Substitutions in a minibinder directed against IscX

A protein surface that mixes acidic and nonpolar side chains poses a problem for any binder, which must cover the greasy patches without stranding a carboxylate away from water or a compensating partner. The largely helical site studied here, on the Fe-S assembly protein IscX from Chloroflexota, is such a surface. Every structure and binding effect described below was computed, not measured.

Target sequence: MVYTYRERLSGKLTLLSEHEPELYWDSTYAIVVSLMEHHPSRRPTDVGLAELAALIEALPGFQDDPAQATEQFLLDILTVWYEEAT

Starting binder, 79 residues: QSILEKIEEILERILLQLLNMKDALEASGGLSDEIREIFKELFAVIFKLIRIVRRSSRYRRRRRRRRRRRRRRRRRRKQ

Folding the sequences together gives this model.
């Protein structure tokens, strides 16, 4: 089933349809899957933690507070990304 | 197993220090192409070692599944 965008007339409704995954800093596998989908040419060996955080913050469905990123969250994501890409 | 956990923690600490060293060299203009390639090789080795340690524990596969379930219980300001 394709995504169907429907505007809600009542203003505060969000869509709605589903199914961008909701991403928080501890959503390690979902973030890695999304990174590989949206950045298929990037490699974890070529990305520093600051750039990794920026890539994650720009992912569709990212809903966490950027100020809550930690080095441990980013290292977990980076190491799992390597595992999934190789 | 606590020894495997210690090894993983040490490898992650090494990886963090290498990332910080690369960033410091880059900021000071000391990151030549040759040094950049050495860092890529070091990162690849550390990533491979972390993978080996994680795969040596049969409980790591089951913990990856449990970590996915834990994320769903995190918070729900939206629910």
């Amino acid at each position: 089933m394709v995504y169907t965008y429907r505007e809600r007339l009542s203003g505060k409704l969000t869509l709605l349809s589903e199914h961008e995954p909701e991403l928080y800093w501890d959503s390690t596998y979902a973030i890695v899957v999304s990174l590989m989908e949206h950045h298929p040419s990037r490699r974890p060996t070529d990305v520093g933690l600051a750039e990794l955080a920026a890539l994650i913050e720009a992912l569709p469905g990212f809903q966490d507070d950027p100020a809550q990123a930690t080095e441990q969250f980013l290292l977990d994501i980076l190491t799992v990304w390597y595992e999934e890409a190789t | 197993q606590s020894i495997l956990e210690k090894i993983e923690e040490i490898l992650e600490r090494i990886l963090l220090q290498l990332l910080n060293m690369k960033d410091a060299l880059e900021a000071s203009g000391g990151l030549s192409d040759e040094i950049r390639e050495i860092f890529k090789e070091l990162f690849a080795v550390i990533f491979k070692l972390i993978r080996i340690v994680r795969r040596s524990s049969r409980y790591r596969r089951r913990r990856r599944r449990r970590r996915r379930r834990r994320r769903r219980r995190r918070r729900r300001r939206k629910q």

The starting model laid two helices against the target, the second running into an arginine-rich tail. A script chose the substitutions, and each mutant was compared with the parent sequence, meaning the best design up to that point.

(1) The first mutant combined E to M at position 12 with K to N at position 78. In the first helix, E12 had hydrogen-bonded to target Q72 but lay near the like-charged D76; in the tail, K78 had formed a salt bridge with target E22 and a hydrogen bond with Q63. The mutant was predicted to bind better and became the parent. In a shifted pose, M12 packed against target L75, D76 and T79, while N78 made no lasting contact. Exchanging charge repulsion for nonpolar packing plausibly helped, although the substitutions were not tested separately.

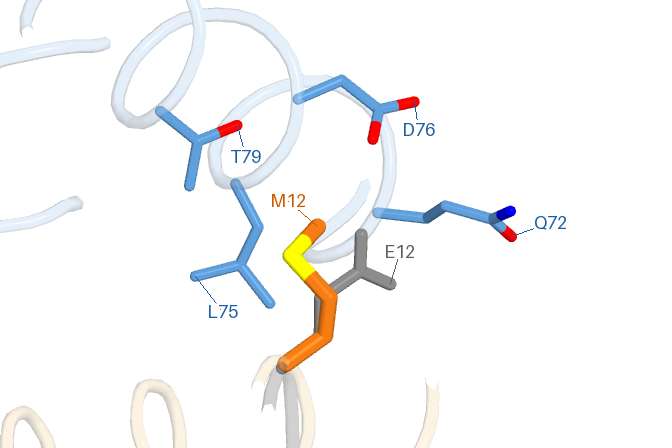
E to M at position 12 beside target Q72, L75, D76 and T79, with the old side chain gray, the new one orange and target residues blue. Dashes in these pictures mark polar contacts in a single prediction; only those that persist from model to model count as bonds in the text.

(2) R to Y at position 66 and R to E at position 74 replaced tail residues lacking steady contacts. They yielded a binder predicted to grip about as firmly as the parent, which was retained. The pose shifted and Y66 reached target Y29 and A30, apparently to no net advantage; E74 remained free.

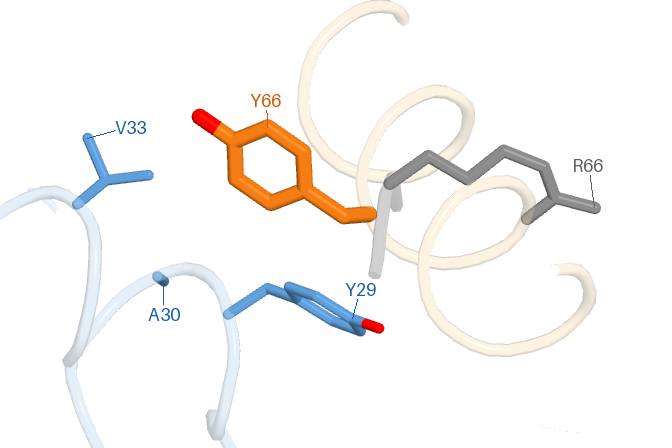
R to Y at position 66, with target Y29, A30 and V33.

(3) F to L at position 47 accompanied R to G at position 74. In the second helix, F47 had spanned target P44, T45, L78, T79 and Y82, whereas R74 had no stable partner. The mutant was expected to bind more avidly and became the parent. L47 kept only T79 and Y82, and G74 stayed free, but the pose moved, adding packing of binder L19, K40 and F43 against target L78, D46 and T45, respectively. The smaller leucine may have let both helices settle, though the glycine could have contributed.

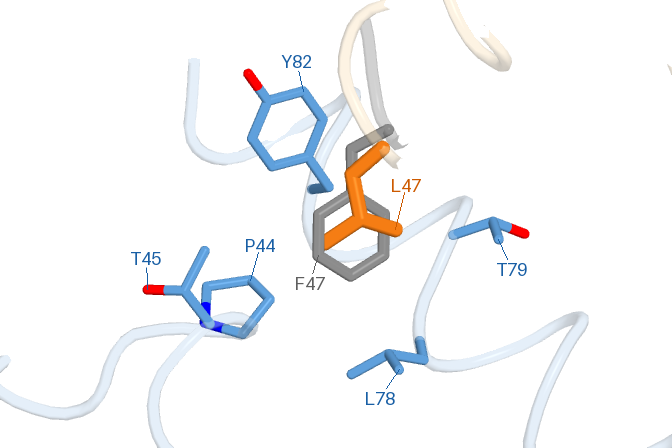
F to L at position 47, with target P44, T45, L78, T79 and Y82.

(4) L to F at position 15 and N to Y at position 20 altered the first helix, where L15 had rested on target L75 and N20 had grazed L49 and E71. With the parent as baseline, predicted affinity fell sharply, and the pair was discarded. No reliable pose emerged, so crowding by either ring could only be conjectured.

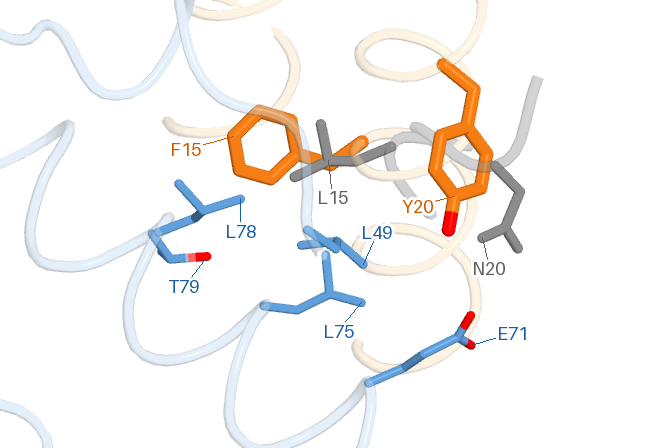
L to F at position 15 and N to Y at position 20, with target L49, E71, L75, L78 and T79.

(5) L to D at position 16 came with R to K at position 51. L16 had covered target E71 and L75; R51 had lain against target Y82 and E83, hydrogen-bonding to T86. The prediction was equivalent to the parent's, and neither was kept. D16 preserved the packing but brought like charge near E71, and binder L19 lost target L78 as the pose shifted. K51 retained the arginine's contacts and added a hydrogen bond to the T86 backbone, so gains and losses may have cancelled.

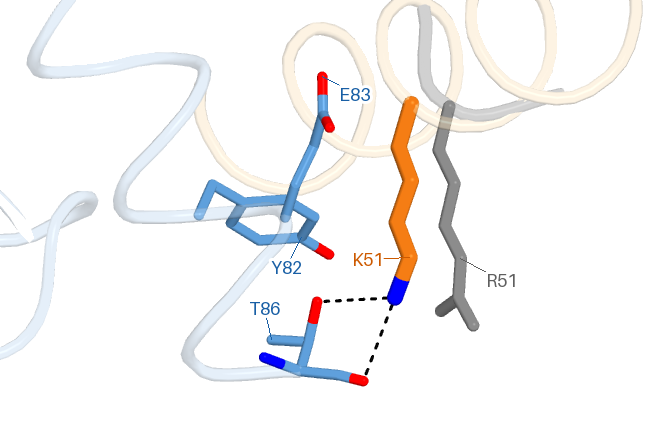
R to K at position 51, with target Y82, E83 and T86 and the old binder superposed on the new pose.

(6) L to H at position 15 and L to V at position 47 replaced the leucines touching target L75 and target T79 and Y82, respectively. The resulting binder was predicted to grip far less firmly and was set aside. It could not be placed with confidence. A polar ring at 15 or a shorter, branched residue at 47 could each have spoiled the nonpolar fit.

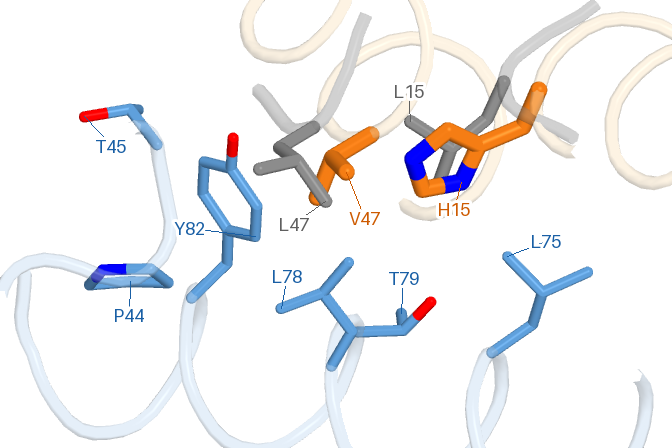
L to H at position 15 and L to V at position 47, with target L75, L78, T79 and Y82.

(7) L to Q at position 16 and F to V at position 43 changed residues that had packed on target E71 and L75, and on target T45, respectively. The mutant was expected to bind much as the parent did and was not adopted. Q16 hydrogen-bonded to E71 and still met L75, while V43 scarcely reached T45. In the shifted pose, new hydrogen bonds from binder N20 to target E71 and binder D23 to the target L49 backbone perhaps offset lost packing by binder L19 and K40.

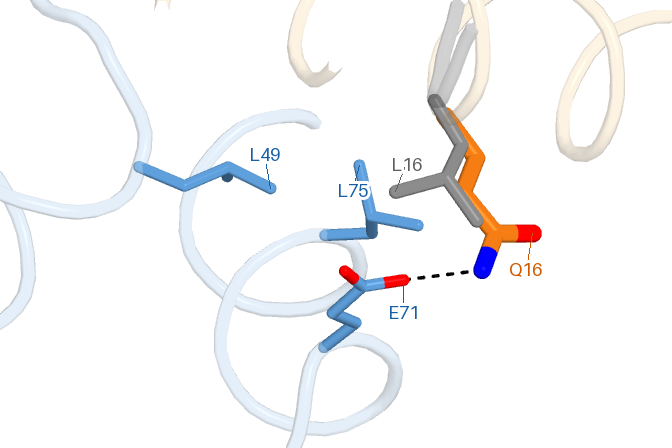
L to Q at position 16, with target L49, E71 and L75.

(8) L to F at position 15, the contact with target L75, was now paired with R to L at position 75, an unengaged tail residue. Against the parent baseline, computed affinity dropped steeply, and the mutant was rejected. Again no dependable pose was found. Since every mutant replacing L15 had fared this way, that position was the likely cause, perhaps having no room for a ring.

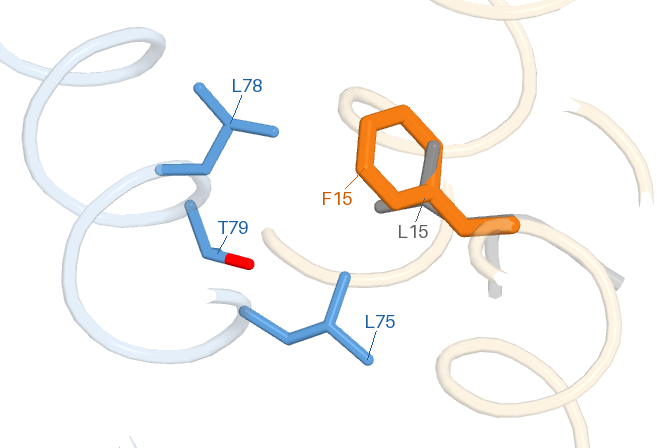
L to F at position 15, with target L75, L78 and T79.

(9) R to H at position 51 and R to M at position 69 replaced one arginine that touched target Y82, E83 and T86 and another without steady contacts. Predicted binding was equivalent, leaving the parent in place. H51 kept the packing but lost the T86 hydrogen bond, and M69 stayed free. New hydrogen bonds from binder K22 and D23 to the target backbone at D46 and L49 may have compensated.

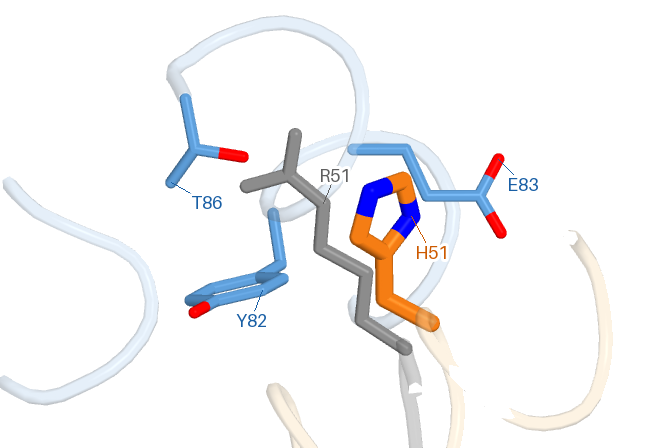
R to H at position 51, with target Y82, E83 and T86.

(10) R to S at position 72 and R to F at position 73 removed tail arginines that had no regular partners. This yielded a binder with about the parent's modelled grip, and it was not pursued. Neither new residue engaged the target, which probably explained the indifference, although the pose shifted and binder K22 hydrogen-bonded to the target D46 backbone.

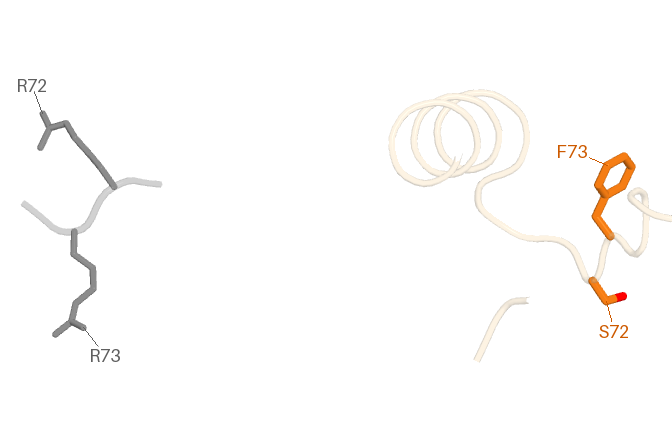
R to S at position 72 and R to F at position 73, with the old binder superposed on the new pose and no target residue near enough to draw.

(11) R to P at position 73 and G to N at position 74 also changed residues lacking persistent contacts. The mutant was expected to bind like the parent, which stood. The pose moved, P73 brushed target Y24, D26 and S27, and N74 remained free. Tolerance of a helix-breaking proline suggested that little depended on this end of the helix.

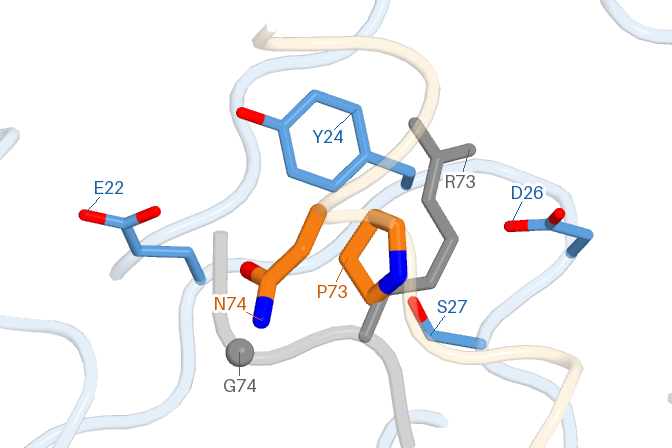
R to P at position 73 and G to N at position 74, with target E22, Y24, D26 and S27.

(12) L to E at position 47 and I to K at position 50 replaced residues that had both packed against target T79, with L47 also meeting Y82. Relative to the parent, predicted affinity fell greatly, and both were dropped. No credible pose remained. Burying charges in a nonpolar contact would be costly, though their separate effects were unresolved.

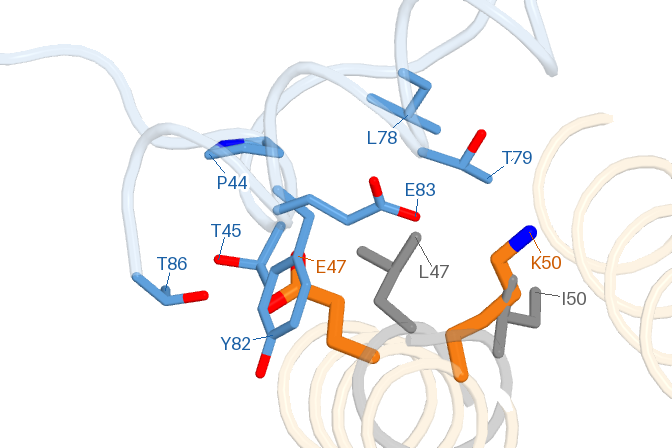
L to E at position 47 and I to K at position 50, superposed on the parent's pose, with target P44, T45, L78, T79 and Y82.

(13) N to K at position 20 joined R to K at position 51. N20 had only skimmed target L49 and E71, while R51 had contacted target Y82, E83 and T86. The mutant was predicted to bind better and became the parent. K20 packed against E71 and formed a salt bridge with it, and K51 again added the T86 backbone hydrogen bond. The pose shifted, with binder L19 and D23 gaining target G48, and binder K22 replacing K40 as the partner of target D46. Pairing the E71 carboxylate plausibly helped, but neither lysine was tested alone.

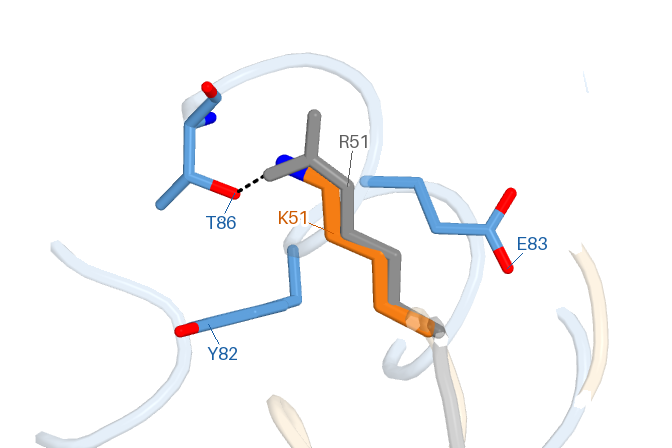
R to K at position 51, with target Y82, E83 and T86.

(14) K to M at position 48 and I to T at position 50 altered the contacts with target Y82 and T79, respectively. They gave a binder predicted to hold about as firmly as the parent, which was kept. M48 still lay on Y82, but T50 hardly reached T79, and binder M12 lost target L75. A restored salt bridge between binder K40 and target D46 may have balanced this.

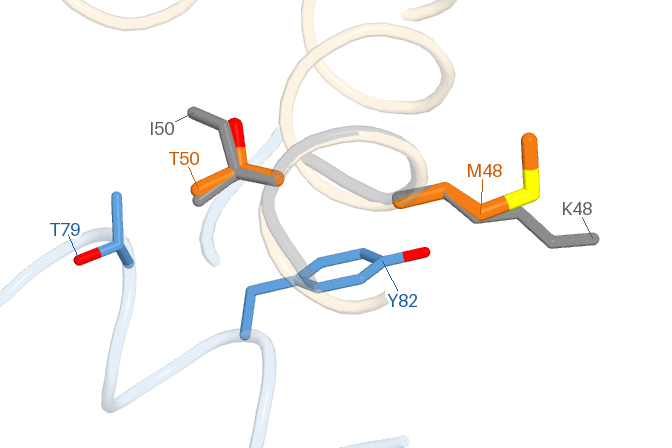
K to M at position 48 and I to T at position 50, with target T79 and Y82.

(15) L to F at position 16 was combined with K to Y at position 51. L16 had touched target E71 and L75, and K51 target Y82, E83 and T86. The mutant was expected to bind less avidly and was discarded. F16 extended its packing to target L49, but binder K20 lost its salt bridge with E71, and Y51 made no hydrogen bonds to T86. Histidine at 51 had forfeited T86 without net cost, so disturbance around E71 may have mattered too.

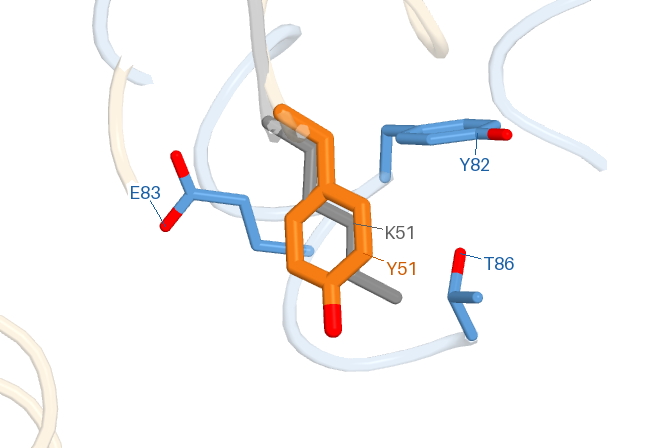
K to Y at position 51, with target Y82, E83 and T86.

(16) K to L at position 22 and K to R at position 40 replaced a hydrogen-bond donor to the target D46 backbone and a lysine in marginal contact with target T45 and D46. Predicted affinity stayed near baseline, and the parent was unchanged. L22 merely grazed target V47 and G48, whereas R40 packed on T45 and formed a salt bridge with D46, seemingly trading one polar link for another.

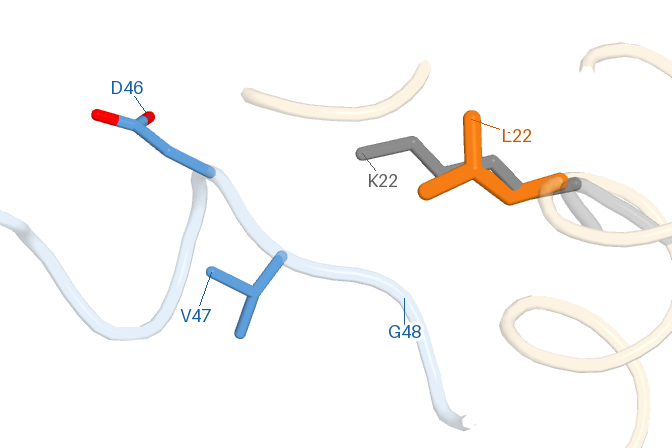
K to L at position 22, with target D46, V47 and G48.

(17) K to Y at position 20 and F to M at position 43 changed the partners of target E71 and T45, respectively. The mutant was computed to be equivalent and was not carried forward. Y20 packed on target L49 and E71, exchanging the salt bridge for a hydrogen bond, while M43 kept T45. This tolerance of tyrosine, albeit in a later parent, further implicated position 15 in the fourth mutant's loss.

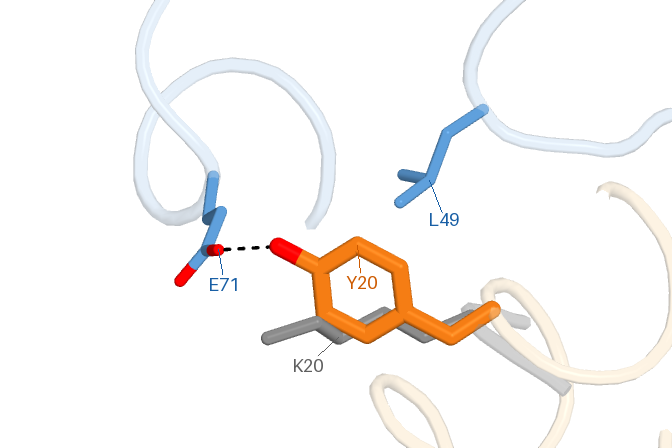
K to Y at position 20, with target L49 and E71.

(18) D to L at position 23 accompanied R to N at position 54. D23 had packed on target G48 and L49 and hydrogen-bonded to the backbone of L49 and A50; R54 had made a hydrogen bond to target T79 and a salt bridge with E83. The resulting binder was predicted to grip much less firmly and was rejected. No trustworthy pose was obtained. Leucine cannot accept backbone hydrogen bonds, and asparagine is short and uncharged, so either substitution could have removed an anchor.

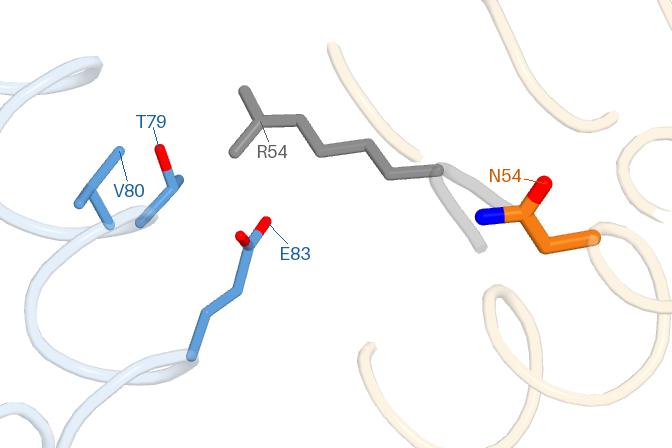
R to N at position 54, superposed on the parent's pose, with target T79, V80 and E83.

(19) K to E at position 48 and R to S at position 75 replaced a lysine resting on target Y82 and a free tail arginine. The mutant was expected to bind about as the parent did and was not adopted. E48 kept the packing and hydrogen-bonded to Y82, S75 stayed free, and binder K40 regained its salt bridge with target D46. Charge at 48 appeared to matter little.

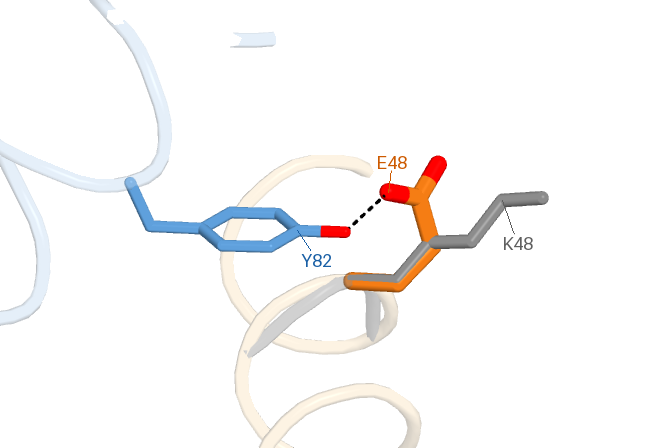
K to E at position 48, with target Y82.

The best design overall was the thirteenth mutant, carrying M12, K20, L47, K51, G74 and N78. It was predicted to bind far better than the starting binder, through a confidently modelled interface.

Final sequence: QSILEKIEEILMRILLQLLKMKDALEASGGLSDEIREIFKELFAVILKLIKIVRRSSRYRRRRRRRRRRRRRRGRRRNQ

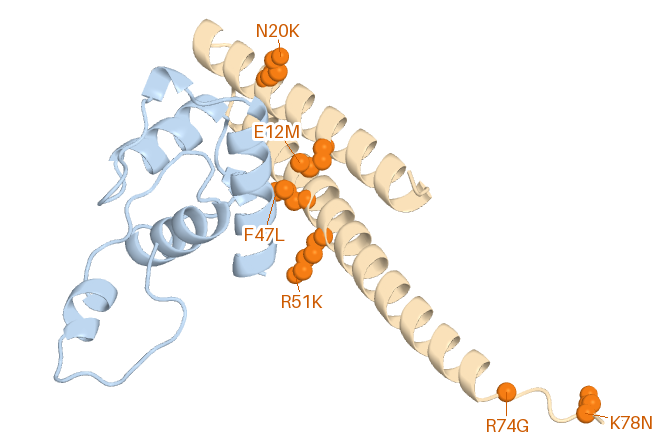
The final complex, with the target pale blue, the binder pale orange and side chains that differ from the start as orange spheres.

The predictions favored a nonpolar center of moderately sized side chains, with binder M12, L15, L19, L47 and I50 covering target L49, L75, L78, T79 and Y82. Leucine appeared most necessary at 15 and was the best-performing residue at 47. Around this center they favored polar partners: K20 for target E71, D23 for the backbone of target L49 and A50, K51 for target T86, and R54 for target T79 and E83. Positions 16, 22, 40, 43 and 48 accepted some variation, and the tail made no steady contact in the final model.

Because substitutions came in pairs, individual assignments remained inferences. On that footing, the predictions argued against rings at 15, an acid at 12 beside target D76, charges at 47 and 50 together, aromatics at both 16 and 51, and the joint loss of D23 and R54.